A phenylalanine on a short helical stretch stood out in this site on a B box-type domain-containing protein from Mytilus edulis, offering its aromatic ring to a helical minibinder of 73 residues. All structures here were computed, and so was every verdict on whether a mutation strengthened binding, weakened it or left it alone.

Target sequence: MATNTLVCSICDLRHITSSSKHWCPECEEALCSDCIEHHSLSRATRSHKTIPISQYQSLPTFVTDIQQFCIYHNEKYQQYCMKHESPICYKCIKEHGKCSEVIPLEDVISEVKSSELFRDLEQRLKDGLGNIKRIQKDREDNFKTFQTQKKKITNEIDYIRMQIIQYLDKLKKIS

Starting binder: NDDEINRVIVKILQYALKIYILKWLVAISEGDKEKVREYKRKLLEIIAQYKKYAGELDEEVYKLLIIVISHPN

Backbone model:
């Protein structure tokens, strides 16, 4: 089944195609109008808040690609295992019980709230936005310089791609 | 060692970005101006830490920053 955030996840499981209207962050599911109504009535989900689906779809792809639930256990991630370079849920902890190199996600997230850094950041962002507008005007004048740098980076990527293709062709001939 | 720790912190900051951007959008949807301001502040703080540990803002995080600062509240 192809993933399509435009259709209701629940109706899709029932083999009914229905247009989604909202996204539920807590369930990580797209919901149609009827399923939103059920969502608001069910004891398990009535406290969940939703956002319009168009707002969710306007977010950068790296945000929408991040999963908050473990694909193996369907449980919320609670820690990050440095050894496996992956987030883990409480059922995964049972399997990784000997891994002493785990980081609680809640603790790290809570450490980023510094009011002094926030005030300083806000001022620098205000100044930076003004500088970005000036840089955008200058970029139109200096486009050739950036095209040269872009071409250099593109050539590097093309070289790496060709090396990967050549290596894969070698493996195919050997096998 | 420091590069490995920084990569882990950057990944965790990406999770924090998702959590707070969704909380921020919910608060906007509900018209809760106090939470809109609170979550905007947290998002900007997370982005600052992201830049510190990643060394730069990649294009997608920069796009998210513009979305956040462009909203009137």
């Amino acid at each position: 089944m192809a993933t399509n955030t435009l259709v209701c996840s629940i109706c899709d499981l029932r083999h009914i195609t229905s247009s989604s209207k909202h996204w539920c962050p807590e369930c990580e599911e797209a919901l149609c109008s009827d399923c939103i109504e059920h969502h608001s009535l069910s004891r398990a989900t009535r406290s969940h808040k939703t956002i319009p689906i168009s707002q969710y779809q306007s977010l950068p792809t790296f945000v929408t690609d991040i999963q908050q639930f473990c694909i193996y256990h369907n449980e919320k991630y609670q820690q990050y295992c440095m050894k496996h370079e992956s987030p883990i849920c409480y059922k995964c902890i049972k399997e990784h019980g000997k891994c002493s190199e785990v980081i609680p996600l809640e603790d790290v997230i809570s450490e980023v709230k510094s009011s002094e850094l926030f005030r300083d950041l806000e001022q620098r962002l205000k100044d930076g936005l003004g500088n970005i507008k000036r840089i955008q005007k200058d970029r139109e004048d200096n486009f050739k310089t950036f095209q040269t740098q872009k071409k250099k980076i593109t050539n590097e990527i093309d070289y790496i791609r060709m090396q990967i293709i050549q290596y894969l062709d070698k493996l195919k001939k050997i096998s | 060692n420091d590069d490995e720790i920084n990569r882990v912190i950057v990944k965790i900051l990406q999770y924090a970005l998702k959590i707070y951007i969704l909380k921020w959008l919910v608060a906007i949807s509900e018209g809760d101006k106090e939470k809109v301001r609170e979550y905007k502040r947290k998002l900007l703080e997370i982005i600052a830490q992201y830049k510190k540990y990643a060394g730069e803002l990649d294009e997608e995080v920069y796009k998210l920053l513009i979305i956040v600062i462009s909203h009137p509240n």

The binder's first helix ran along the site, from target Y80 to target K49. Its second helix reached target V112 and K113, and its third lay against target P60 and that phenylalanine, F62. Each variant was made by mutating the best binder so far, the incumbent, and was compared with it. Mutations were carried forward only when a variant replaced the incumbent.

L25→F with E60→D gave a poorer predicted binder. On the first helix, F25 kept the leucine's contacts with target I51 and L59 and added Q55. On the third, the shorter D60 lost a hydrogen bond to the backbone of target T61, while binder K18 lost one to target V63. Those losses may have outweighed the extra packing, though neither mutation was tested alone.

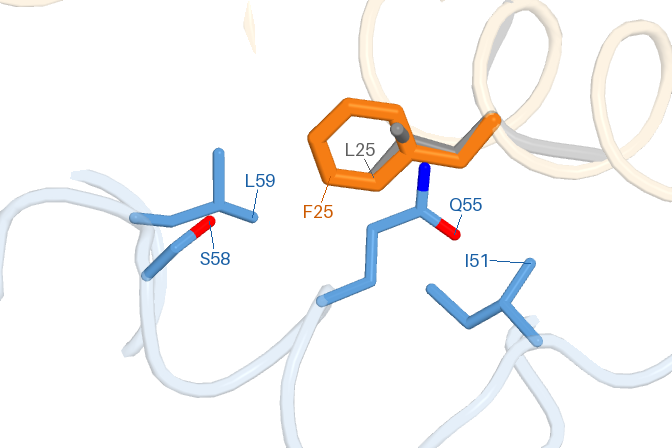
L25→F beside target I51, Q55 and L59, with the old side chain overlaid in gray, the new one in orange and target residues in blue. The close-ups each come from a single predicted structure, whose polar contacts are dashed; the discussion ignores those that don't recur across predictions.

K11→I, on the first helix, left predicted binding about the same. The lysine had rested against target Y80, which isoleucine only grazed. Binder Y15 gained a backbone partner in target Q67 as binder E60 lost its hydrogen bond to target T61, changes that may have cancelled out.

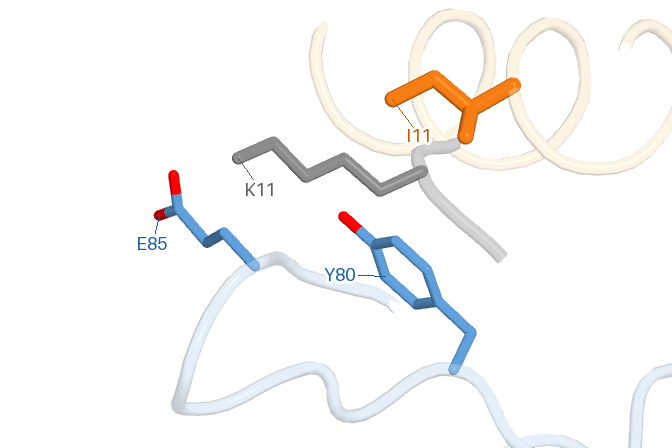
K11→I near target Y80 and E85.

With E60→Q alone, the design was predicted to bind better and became the incumbent. Glutamine kept the contact with target F62 and the hydrogen bond to the T61 backbone, while also bonding to the T61 side chain and touching P60. Binder L64 reached target F62 too. An amide has glutamate's reach but can donate hydrogen bonds as well as accept them, which plausibly suited the threonine.

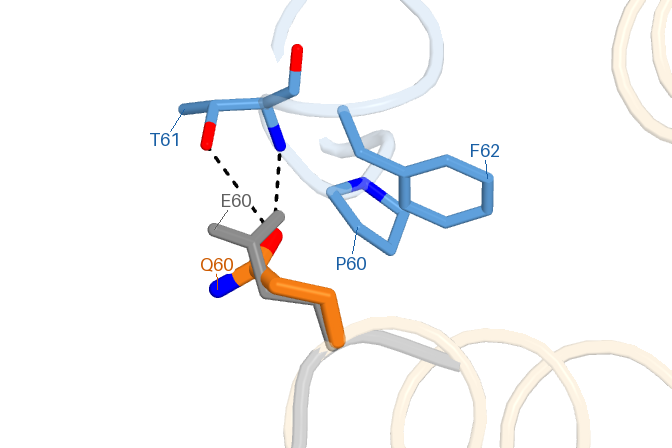
E60→Q beside target P60, T61 and F62.

The K18→R variant was predicted to bind worse. Midway along the first helix, arginine preserved lysine's salt bridge to target E28 and its hydrogen bonds to the V63 and I66 backbones. It added a bond to target Y56 but left Q68, and binder Q60 and L64 lost their holds on the target's T61 side chain and F62, respectively. Accommodating the broader group may have disturbed the third helix.

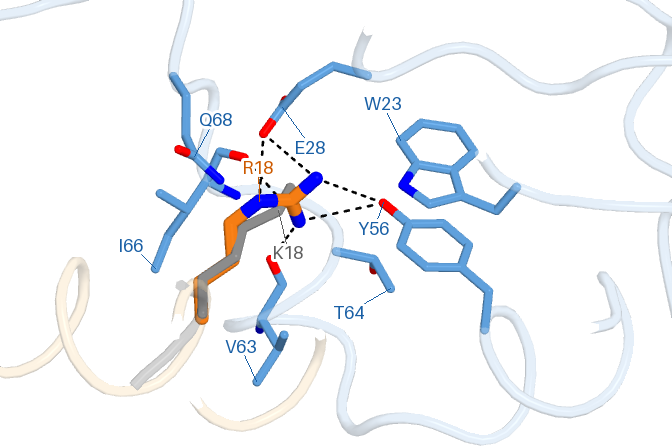
K18→R among target E28, Y56, V63, I66 and Q68.

Pairing R41→E with V61→L made a poorer predicted binder. Position 41, on the second helix, had no lasting target contact with either residue, and L61 met target F62 as valine had. Binder Q60 lost its bond to the target T61 backbone, and binder L64 left target F62. Crowding by the leucine was one possible cause, the charge reversal another.

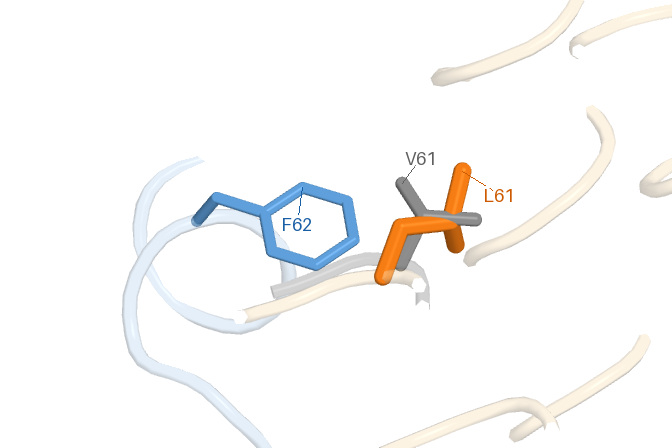
V61→L next to target F62.

Y15→R made no appreciable difference to predicted binding. The first-helix tyrosine had lain against target I66, whereas arginine met Q68 and hydrogen-bonded to the Y77 backbone. The binder also adopted a different pose, so the tie said little about whether these side chains were interchangeable.

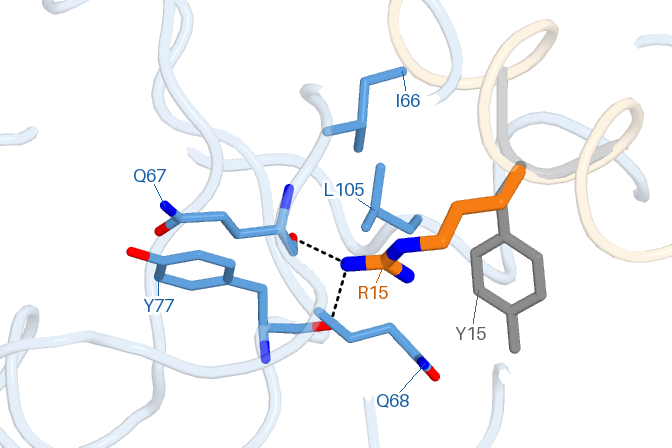
Y15→R with target I66, Q68 and Y77.

A variant carrying V8→F and A16→M, both on the first helix, was predicted to bind worse. F8 retained target Y80 and L125 and spread onto M82, E85 and L129. M16 exchanged target I109 for V108 and F118. The wider contacts did not explain the decline, although the added bulk may have fitted poorly.

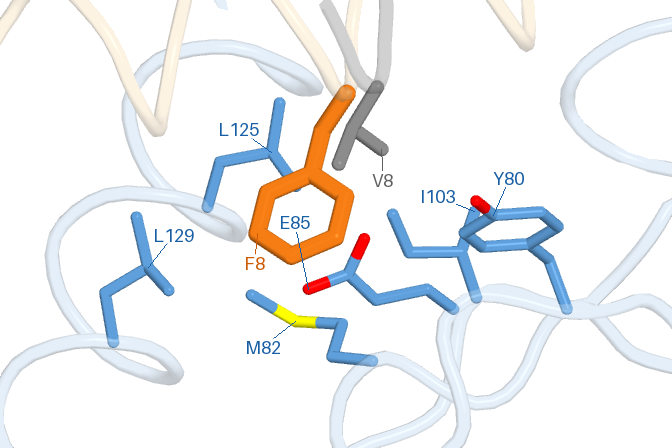
V8→F among target Y80, M82, E85, L125 and L129.

R41→Y together with L64→F yielded a poorer predicted binder. Position 41 again stayed clear of the target. Binder L64 had spanned target P60 and F62, but the ring kept only P60. Binder I21 gained contact with target V63, while binder K18 lost its bond to that residue's backbone. The rigid ring may have altered how the helices sat, though its effect was not isolated.

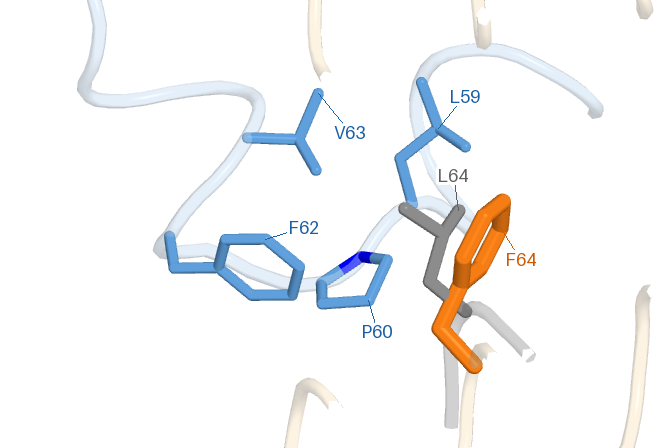
L64→F near target P60, F62 and V63.

Trimming the first helix with L17→A and I19→V left the design predicted to bind about as well. Alanine still touched target F62, and valine settled against target I109, which isoleucine had only brushed. Contacts elsewhere came and went, and the larger side chains appeared dispensable in this pairing.

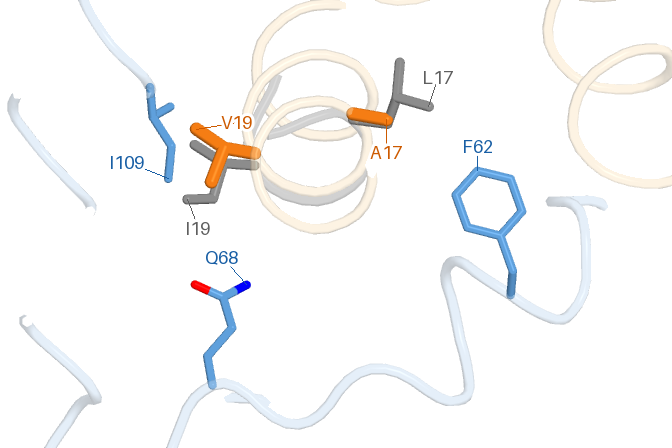
L17→A and I19→V with target F62, Q68 and I109.

L22→I produced a far poorer predicted binder. Both isomers lay against target P25 and Y56, so the local contacts did not account for so large a drop. Farther off, binder Q60 lost its bond to the target T61 side chain, and binder L64 parted from target F62. Isoleucine branches closer to the backbone and may have changed the seating of the first helix.

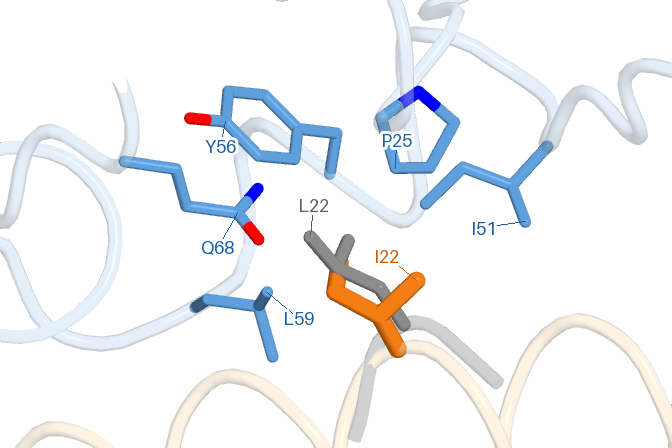
L22→I beside target P25 and Y56.

After Q14→T, the design was predicted to bind worse. Glutamine had extended from the first helix to target F62, while threonine lost that contact and only skimmed target I66. It was probably too short, and its branching is also less favorable in a helix.

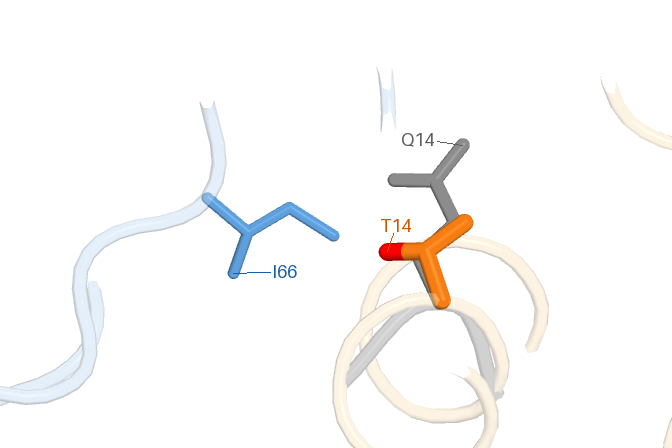
Q14→T near target I66.

The Q49→M variant, altered on the second helix, was a poorer predicted binder. Methionine touched target V112 and F118 just as glutamine had. A more hydrophobic side chain might have seemed apt for those neighbors, and the contacts gave no reason for the result.

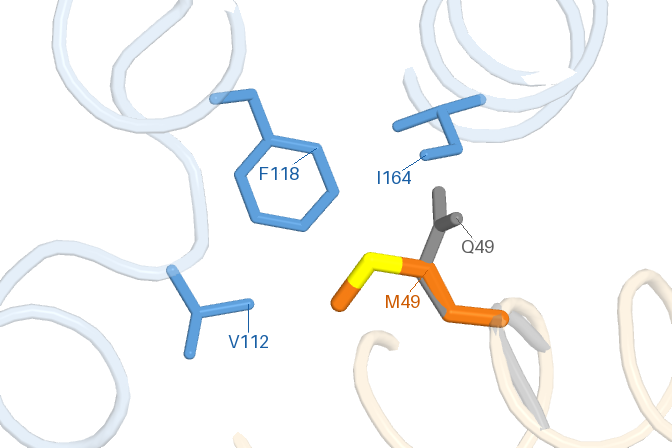
Q49→M beside target V112 and F118.

Combining L17→N and S29→N gave a better predicted binder, which became the incumbent. N17 stayed against target F62. Near the end of the first helix, serine had scarcely reached target T50, whereas N29 lay on P52 and hydrogen-bonded to Q55. Binder L22 and L25 gained target V63 and Q55, respectively, although the third helix gave up some contacts, including the Q60 bond to the target T61 backbone. The longer polar reach at 29 offered a plausible explanation, but the gain belonged to the pair.

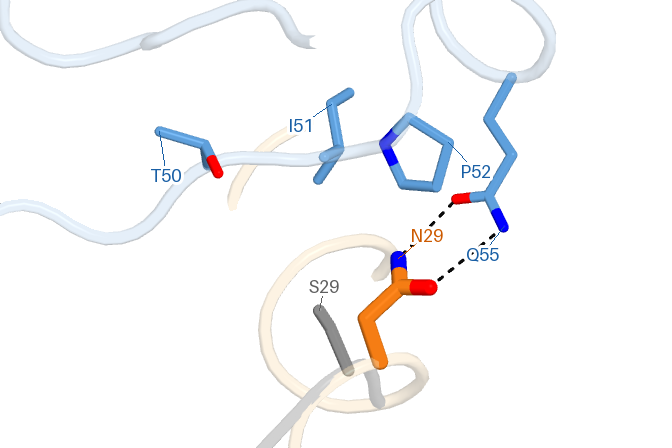
S29→N with target T50, P52 and Q55.

With E30→D, predicted binding was essentially unchanged. The shorter acid still touched target K49 but no longer formed a salt bridge with it. At the opposite end of the first helix, binder E4 gained a salt bridge to target K133, which may have compensated.

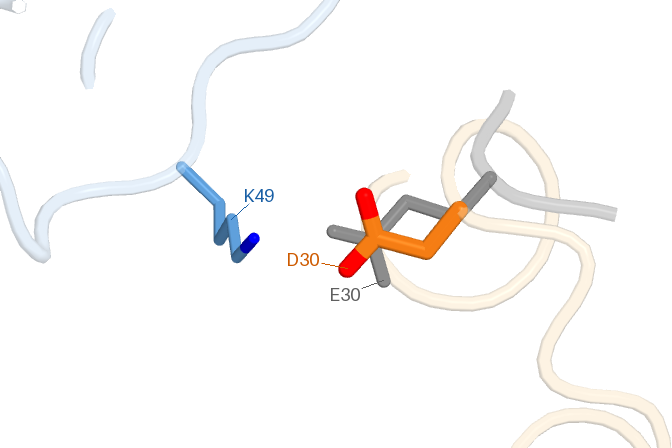
E30→D next to target K49.

N1→Q gave a comparable predicted binder. The asparagine, in the binder's terminal loop, had made only glancing contact with target L129 and K133, and glutamine found no consistent partner. Little seemed to depend on this position.

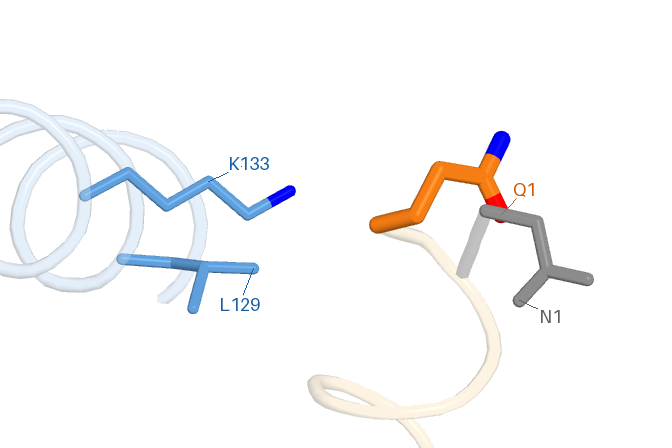
N1→Q near target L129 and K133.

The K11→A variant was predicted to bind much like the incumbent. Alanine still touched target Y80, and binder I12 joined it there, while binder K42 lost a bond to the target S110 backbone. As with isoleucine earlier, the result suggested that neither lysine's charge nor its length was essential.

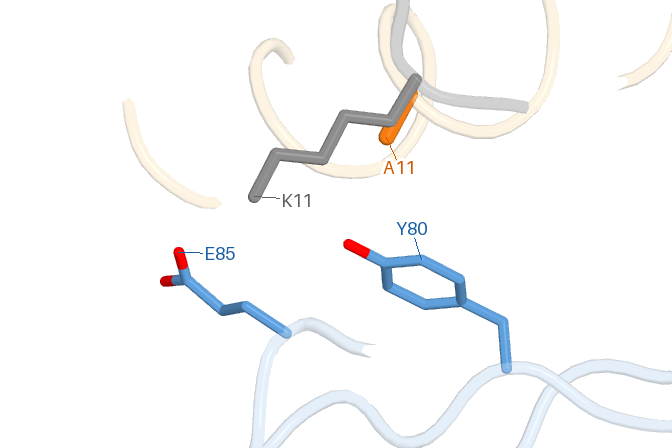
K11→A beside target Y80 and E85.

K42→Y, on the second helix, made a better predicted binder and was kept. Lysine's hydrogen bond to the target S110 backbone gave way to tyrosine lying against target K113. Removing a positive charge near that lysine, and offering its long chain a ring, may both have helped. First-helix contacts shifted too: binder E4 formed a salt bridge with target K133, binder V8 moved from target Y80 to E85, and binder I12 traded target I103 and L105 for Y80.

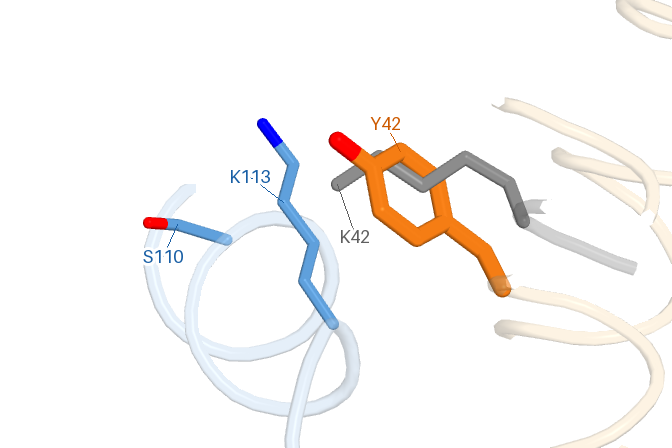
K42→Y with target S110 and K113.

That variant was the best overall, carrying L17→N, S29→N, K42→Y and E60→Q. It was predicted to bind far better than the starting design, and its interface was modelled with confidence.

Final binder: NDDEINRVIVKILQYANKIYILKWLVAINEGDKEKVREYKRYLLEIIAQYKKYAGELDEQVYKLLIIVISHPN

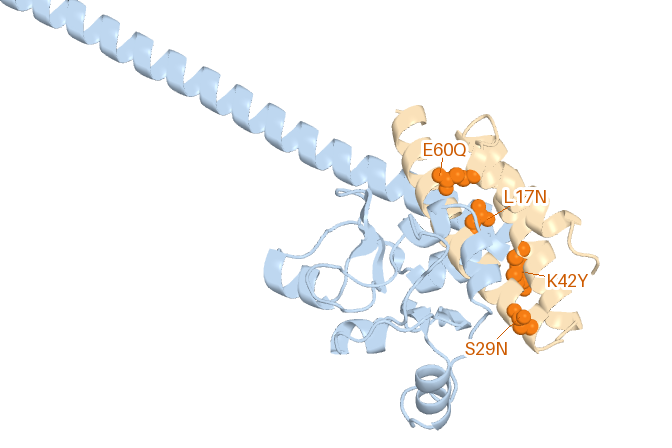
The final complex, with the target in pale blue, the binder in pale orange and the side chains changed from the start as orange spheres.

The predictions favored a long first helix with a well-fitted center. At binder position 18 they preferred lysine to arginine for engaging target E28 and the V63 and I66 backbones. At 22 they strongly preferred leucine to isoleucine against target P25 and Y56. Around target F62 they favored binder Q14, the hydrogen-bonding amide of Q60 and, on evidence from paired mutations, V61 and L64. Toward the edges, they favored tyrosine at 42 against target K113, glutamine at 49 against target F118, and asparagine at 29 reaching target Q55, in company with binder N17.

Binder positions 1, 11 and 30 tolerated the substitutions tried. The changes to avoid, by these predictions, were branching near the backbone at 14 or 22 and extra hydrophobic bulk at 8, 16, 25, 61 or 64, though each of those enlargements was tested only alongside another mutation.